# Side-chain substitutions in a minibinder against an ArsR-family transcriptional regulator

Target, an ArsR-family transcriptional regulator from Verrucomicrobiota: MFPMRNLVKFFAALADPTRLRLLNMMAGGEVCVCHFQGVLQTNQPKISRHLAYLKKAGLVEARRDGKWMHYRLKKQERELEKILAVTLEYVGREGAVRSDVKRLKQICCTPEK

Starting minibinder: MKKRKSKKARKRRVKRWVKILLKELIKYIPDHEPGVDAIEELYQALKKPKGPLTLEEIIKLFSKLAKKLEEAEKED

This is the structural model for those sequences.
Amino acid sequence: MFPMRNLVKFFAALADPTRLRLLNMMAGGEVCVCHFQGVLQTNQPKISRHLAYLKKAGLVEARRDGKWMHYRLKKQERELEKILAVTLEYVGREGAVRSDVKRLKQICCTPEK
Amino acid sequence: MKKRKSKKARKRRVKRWVKILLKELIKYIPDHEPGVDAIEELYQALKKPKGPLTLEEIIKLFSKLAKKLEEAEKED
């Protein structure tokens, strides 16, 4: 079960276009923090603050791999999982957001040569 | 009686946030029945072509829901 404070954080976390873009990029799997910066073309501290917010809200979890942090969507309770899923469907309809996913794939391929 | 409620109090708070969510969303789900799988009904309504809400409206809805839930927490 969950306290009311966690619900407040959950919905507040979804009420931001940058955080929704980050969540959408993770819909296809785990993402390294450095790749978010390349896709969104914003500074690392701003992205780090958004990811921390999402983690504190219980929407994502982090995994350390050496010096790199990776983020993935965290499984939600049944009702909240459905809300998240439909939210990301709406996010995915935006043209800029579709470009995010396409660019993410391109960036990931480049570093691993 | 007035003492901290155990499981009933927690279940009541969960149902309260569901009611707040439904009050904000029911105008977009005309056939909704209170107390039934309301999140599933919202999900199905939003998956329809065009959906009942735009992305901007969803963002504003979630901001409003967060504020209402915070107010409800204060009232306890």

All structures and changes in binding were computed, not measured.

## Trial 1

Leu53Pro/Glu73Lys ranked about the same as the starting binder, which remained the running best. Binder Pro53 sat closer to target Tyr90, while Lys73 still touched target Met4 but brought positive charge beside Arg5. Better packing and repulsion may have cancelled.

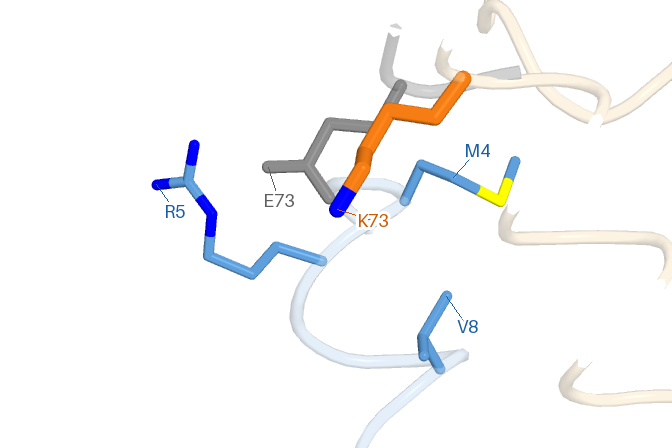
Glu73Lys, with the old side chain gray, the new one orange, and target Met4, Arg5 and Val8 blue. Only one of the repeated predictions is pictured each time, with dashes for its possible hydrogen bonds; the description keeps to bonds found in a majority of the models.

## Trial 2

Arg13Ile/Phe62Val ranked far worse and was discarded. No reliable complex emerged. Binder Arg13 had lacked a steady partner, but Phe62 had nestled among target Phe11, Leu14, Ala15 and Thr87. Valine probably could not fill that largely hydrophobic site, although neither substitution was tested alone.

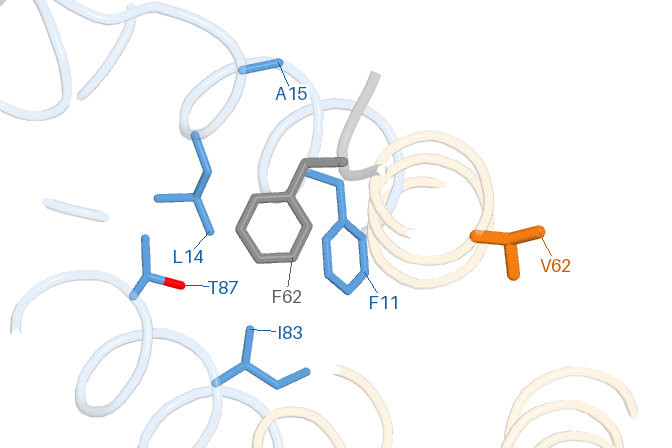
Phe62Val overlaid on the earlier pose, among target Phe11, Leu14, Ala15 and Thr87.

## Trial 3

Leu46Met/Ser63Phe was also predicted to bind far worse and was dropped, its placement on the target uncertain. Binder Ser63 had grazed target Ala15, so a ring there may have collided with the target. Binder Leu46 had made no consistent contact.

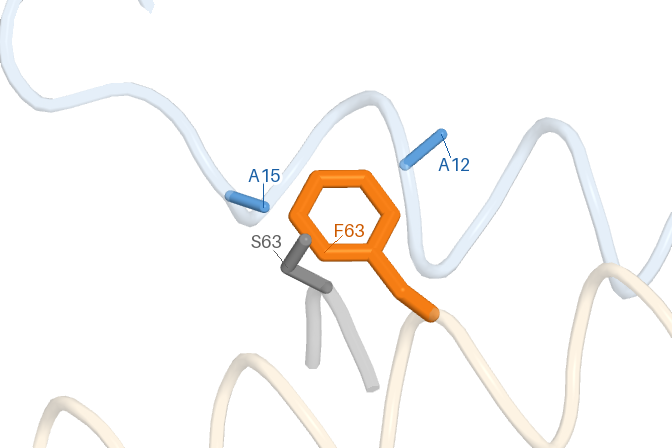
Ser63Phe overlaid on the earlier pose, beside target Ala12 and Ala15.

## Trial 4

Val14Ile/Phe62Trp/Ala66Asp ranked far worse, with no convincing binding mode, and was rejected. Binder Val14 had no steady partner, but Ala66 had lain against target Phe11 and Ala12. Aspartate there would probably bury a charge, and tryptophan may have overfilled the neighbouring Phe62 site.

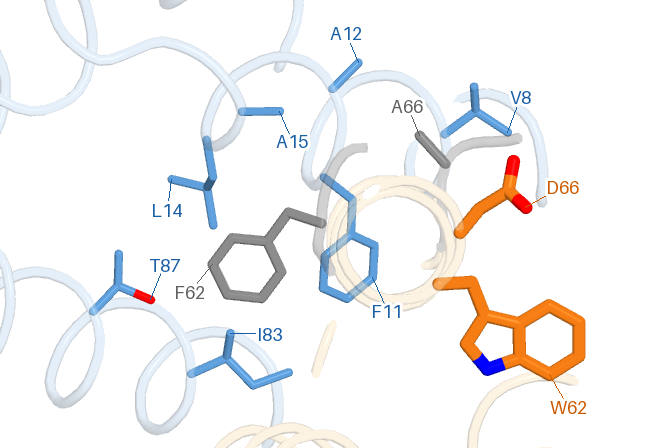
Phe62Trp/Ala66Asp overlaid on the earlier pose, facing target Phe11, Ala12, Leu14 and Ala15.

## Trial 5

With Phe62Arg/Ala66Lys the design again ranked far worse, so the starting sequence stood. The variant could not be placed reliably. Long, charged side chains had replaced nonpolar ones around target Phe11, where shedding their water would presumably be costly.

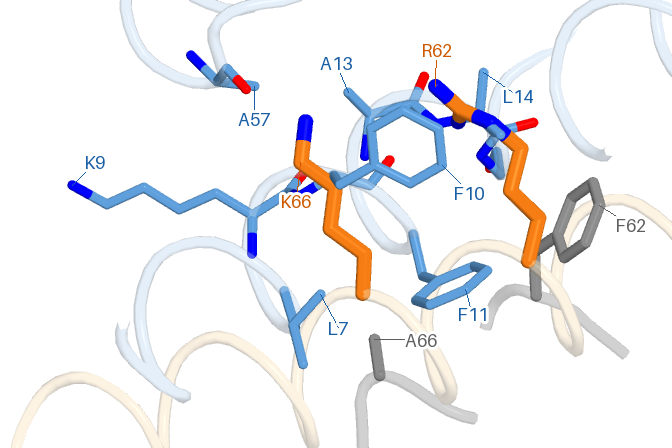
Phe62Arg/Ala66Lys overlaid on the earlier pose, near target Phe11, Leu14 and Ala15.

## Trial 6

Ile20Val/Ile59Ala ranked better and became the running best. Binder Val20 met target Val86, where isoleucine had made no steady contact. Ala59 kept target Ala15 and Pro17 and exchanged Leu20 for Asp16. Binder Leu55 and Ile58 now reached target Leu20, and Leu55 also Arg21, suggesting that smaller side chains let the helices settle closer.

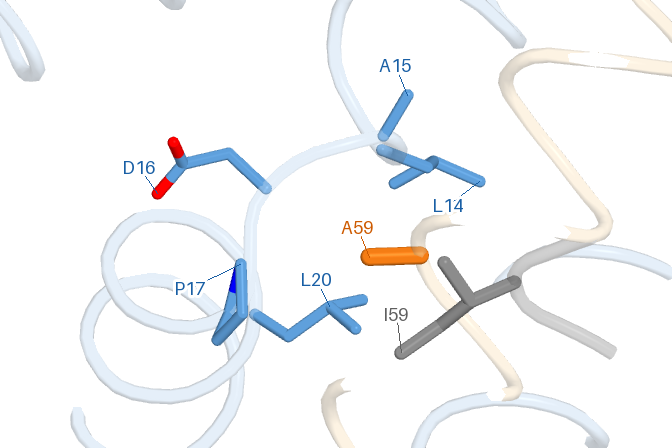
Ile59Ala beside target Ala15, Asp16, Pro17 and Leu20.

## Trial 7

Leu55Met/Ile58Val left the ranking essentially unchanged and was not kept. Binder Met55 lost target Val91 but gained Pro17 and a backbone hydrogen bond to Glu94, while Val58 lost target Leu20. The exchange was apparently even.

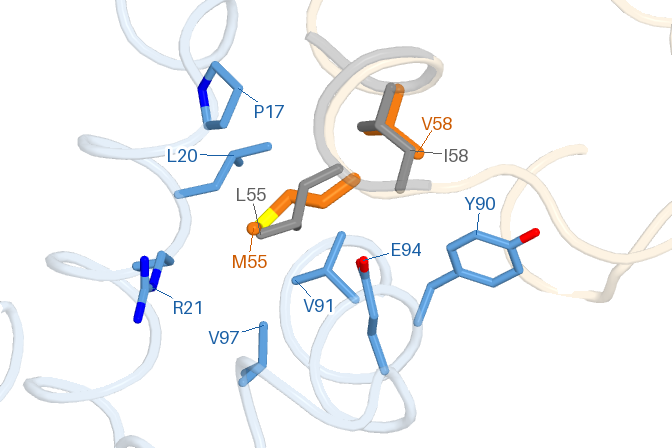
Leu55Met/Ile58Val among target Pro17, Leu20, Tyr90, Val91 and Glu94.

## Trial 8

Arg13Leu/Tyr28Gln/Glu73Lys ranked level with the running best, which stayed. Binder Leu13 removed a like charge beside target Arg93 and added contact with Glu89 and Tyr90. Gln28 kept the hydrogen bond to target Glu79 but lost Leu7, and Lys73 gave up a salt bridge to target Arg5.

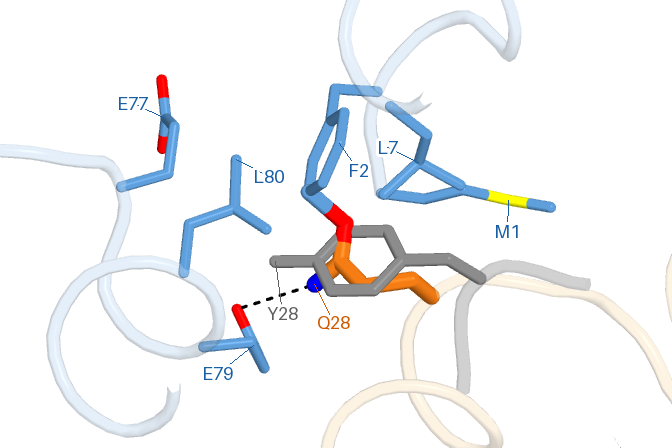
Tyr28Gln near target Phe2, Leu7 and Glu79.

## Trial 9

Arg16Lys/Leu65Met/Glu73Lys made little difference to predicted binding and was set aside. Binder Met65 covered target Phe11 as leucine had. Positions 16 and 73 lost their salt bridges to target Glu89 and Arg5, suggesting that these added little, as is common for solvated ion pairs.

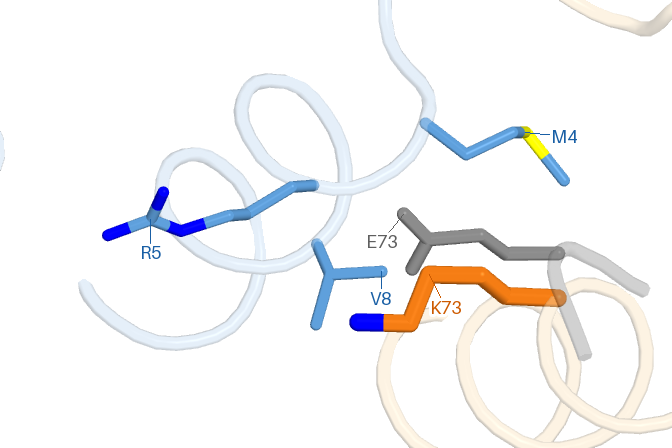
Glu73Lys beside target Met4, Arg5 and Val8.

## Trial 10

Tyr28Gln/Glu73Lys ranked about the same and was not adopted. Binder Gln28 preserved tyrosine's contacts with target Phe2, Leu7 and Glu79, while Lys73 again lost target Arg5. Comparison with trial 8 suggests that Arg13Leu had contributed little.

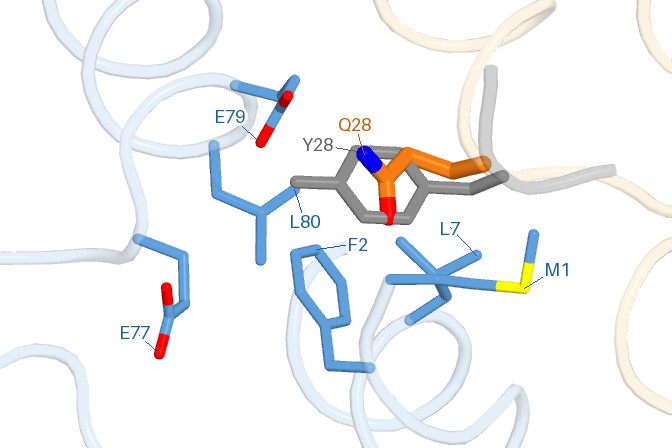
Tyr28Gln facing target Phe2, Leu7 and Glu79.

## Trial 11

Arg13Met/Glu24Phe was predicted to bind better and was carried forward. Binder Glu24 had sat near the like-charged target Glu79. Phenylalanine removed that repulsion and reached a hydrophobic cluster of target Phe2, Leu7, Phe11, Leu80 and Ile83. Met13 left target Arg93 for Glu89 and Tyr90. Burying the ring plausibly helped, but its effect was not isolated.

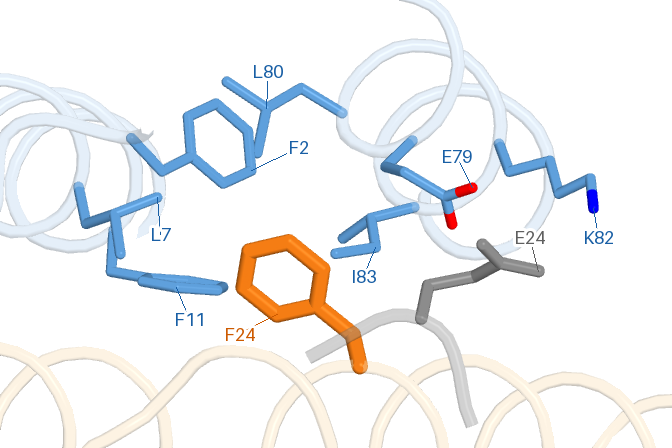
Glu24Phe among target Phe2, Leu7, Phe11, Glu79, Leu80 and Ile83.

## Trial 12

Val14Phe/Trp17Leu ranked better, giving a new running best. Binder Phe14 stayed against target Tyr90. Leu17 kept target Val86 and Thr87 but lost Tyr90 and the hydrogen bond to Thr87. Binder Leu55 gained a backbone hydrogen bond to target Glu94, yet other packing disappeared, so the contacts do not clearly explain the improvement.

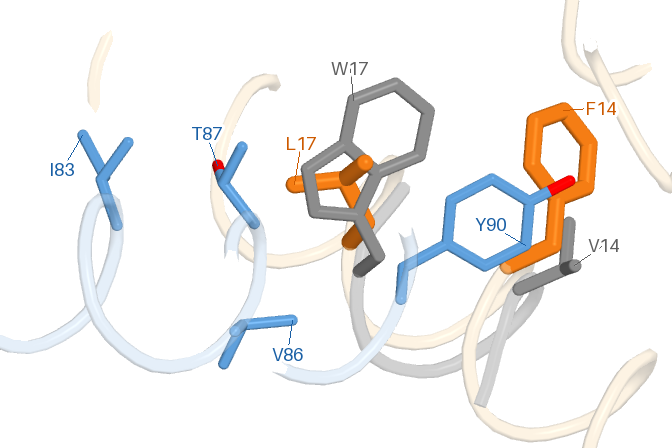
Val14Phe/Trp17Leu along target Val86, Thr87 and Tyr90.

## Trial 13

Arg16Phe/Val20Ala/Pro52Gly ranked worse and was dropped. Binder Phe16 retained target Val86 without the salt bridge to Glu89. Ala20 only brushed target Ile83, whereas valine had engaged both Lys82 and Ile83. Lost packing may have mattered, as may extra loop flexibility from Gly52.

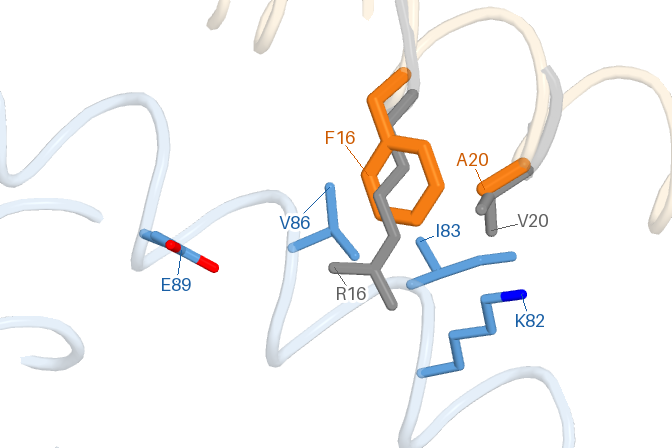
Arg16Phe/Val20Ala opposite target Lys82, Ile83, Val86 and Glu89.

## Trial 14

Gly51Met/Glu56Leu had no clear effect on the ranking and was not retained. Binder position 51 still had no steady partner, and Leu56 touched target Pro17 more lightly than glutamate had. The added hydrophobic surface apparently found little to cover.

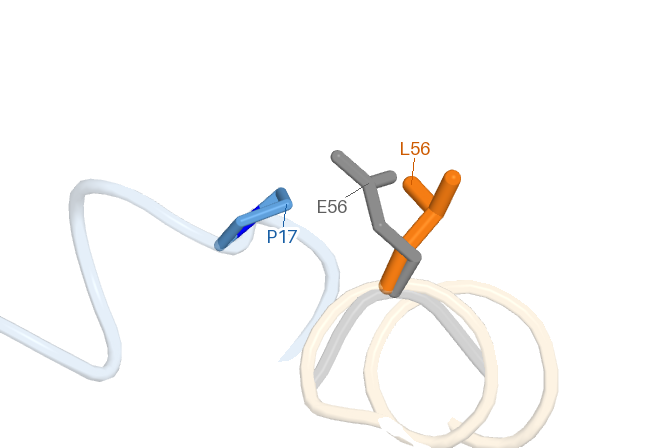
Glu56Leu beside target Pro17.

## Trial 15

Leu21Met/Phe24Asp/Ala66Lys was predicted to bind worse and was rejected. Binder Asp24 lost the hydrophobic cluster and touched only the acidic target Glu79, a plausible cause, since Met21 and Lys66 kept their predecessors' partners. Because this complex accommodated Lys66, Phe62Arg looks the likelier problem in trial 5.

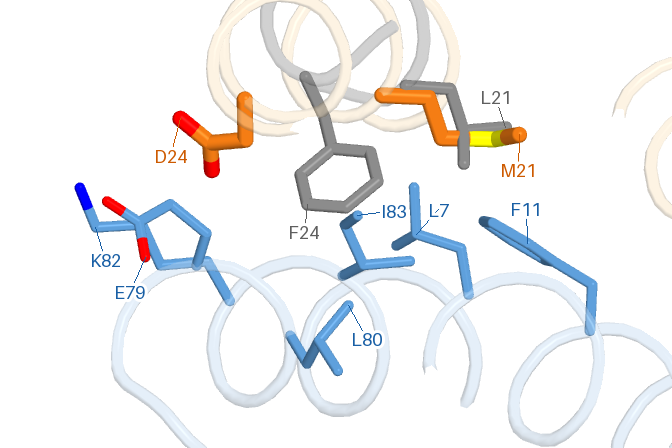
Leu21Met/Phe24Asp near target Leu7, Phe11, Glu79 and Ile83.

## Trial 16

Lys27Arg/Glu73Lys ranked on a par with the running best and did not replace it. The binder's salt bridges to target Glu79 and Arg5 disappeared, while its Arg10 formed one with target Glu94, perhaps compensating.

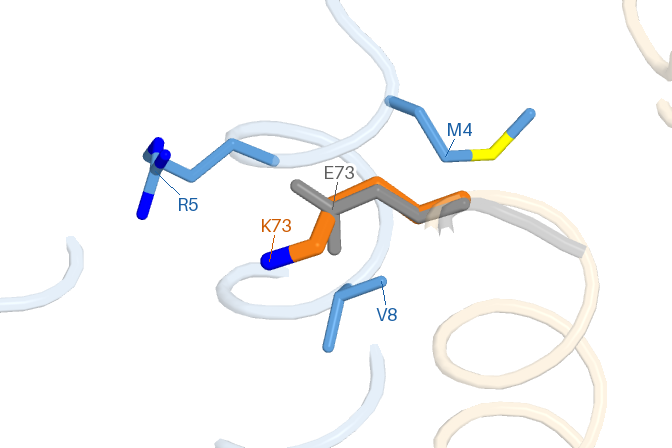
Glu73Lys next to target Met4, Arg5 and Val8.

## Trial 17

Ser6Glu/Tyr28Glu/Pro34Glu ranked better and was kept. Binder position 6, previously unengaged, formed a salt bridge with target Arg93. Glu28 traded a hydrogen bond to target Glu79 for one to the Phe2 backbone and lay against Met1 and Phe2. These gains presumably outweighed repulsion from Glu79, although binder Glu34, which had no steady contact, could have acted indirectly.

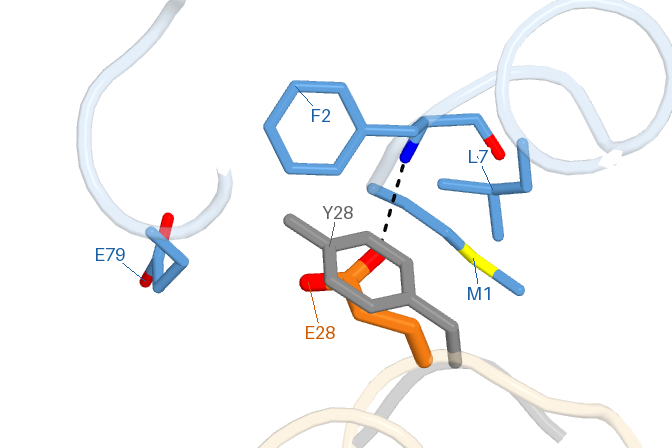
Tyr28Glu beside target Met1, Phe2 and Glu79.

## Trial 18

Leu17Met/Leu65Tyr/Leu69Met ranked worse and was discarded. Both methionines kept the leucines' partners, but binder Tyr65 lost target Phe11, and binder Ile29 lost target Met4. Since methionine had been tolerated at position 65, tyrosine may have been too bulky or polar there.

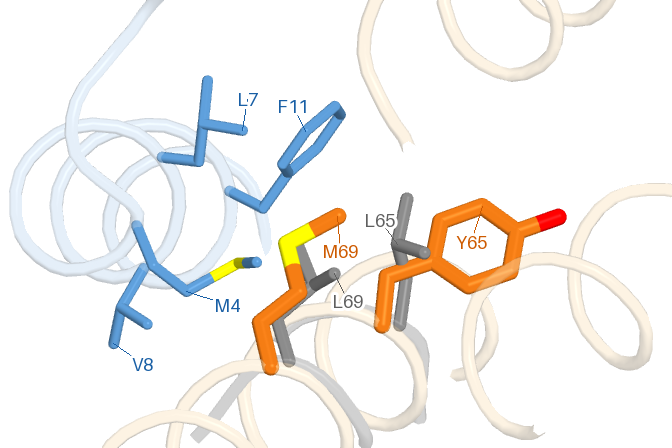
Leu65Tyr/Leu69Met near target Met4, Leu7, Val8 and Phe11.

## The final design and what this target wants

The overall best came from trial 17 and ranked far better than the start, with a confidently predicted interface. It carried Ser6Glu/Arg13Met/Val14Phe/Trp17Leu/Ile20Val/Glu24Phe/Tyr28Glu/Pro34Glu/Ile59Ala.

Final sequence: MKKRKEKKARKRMFKRLVKVLLKFLIKEIPDHEEGVDAIEELYQALKKPKGPLTLEEIAKLFSKLAKKLEEAEKED

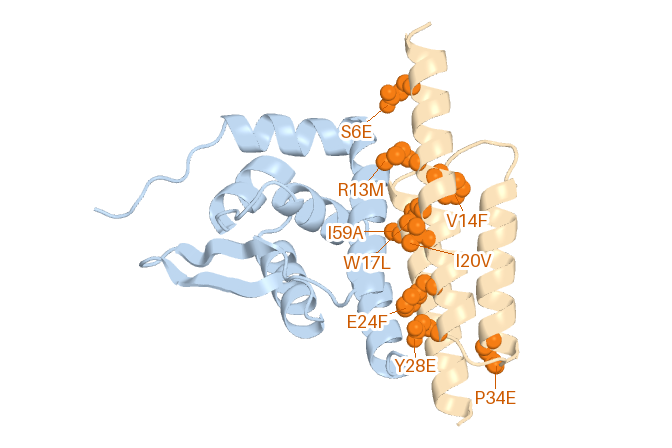
The final complex, with the target pale blue, the binder pale orange and substituted side chains as orange spheres.

The predictions favor a hydrophobic face built from the binder's first and third helices. Phenylalanines at binder positions 24 and 62 and aliphatic residues at 21, 65 and 69 surround target Phe11. Binder Met13, Phe14, Leu17 and Val20 follow the target helix from Lys82 to Arg93, while Leu55 covers target Leu20 and Val91. Small residues suit binder positions 59, 63 and 66, opposite target Ala12 and Ala15.

At the edges, the favored design sets glutamates near target Arg93 and the Phe2 backbone, whereas the salt bridges from binder positions 16, 27 and 73 appear dispensable. The predictions argue against replacing Phe62, an acid at 24, trimming 20 to alanine, aromatic rings at 63 or 65, and charge at 66, though each warning rests on substitutions made in combination.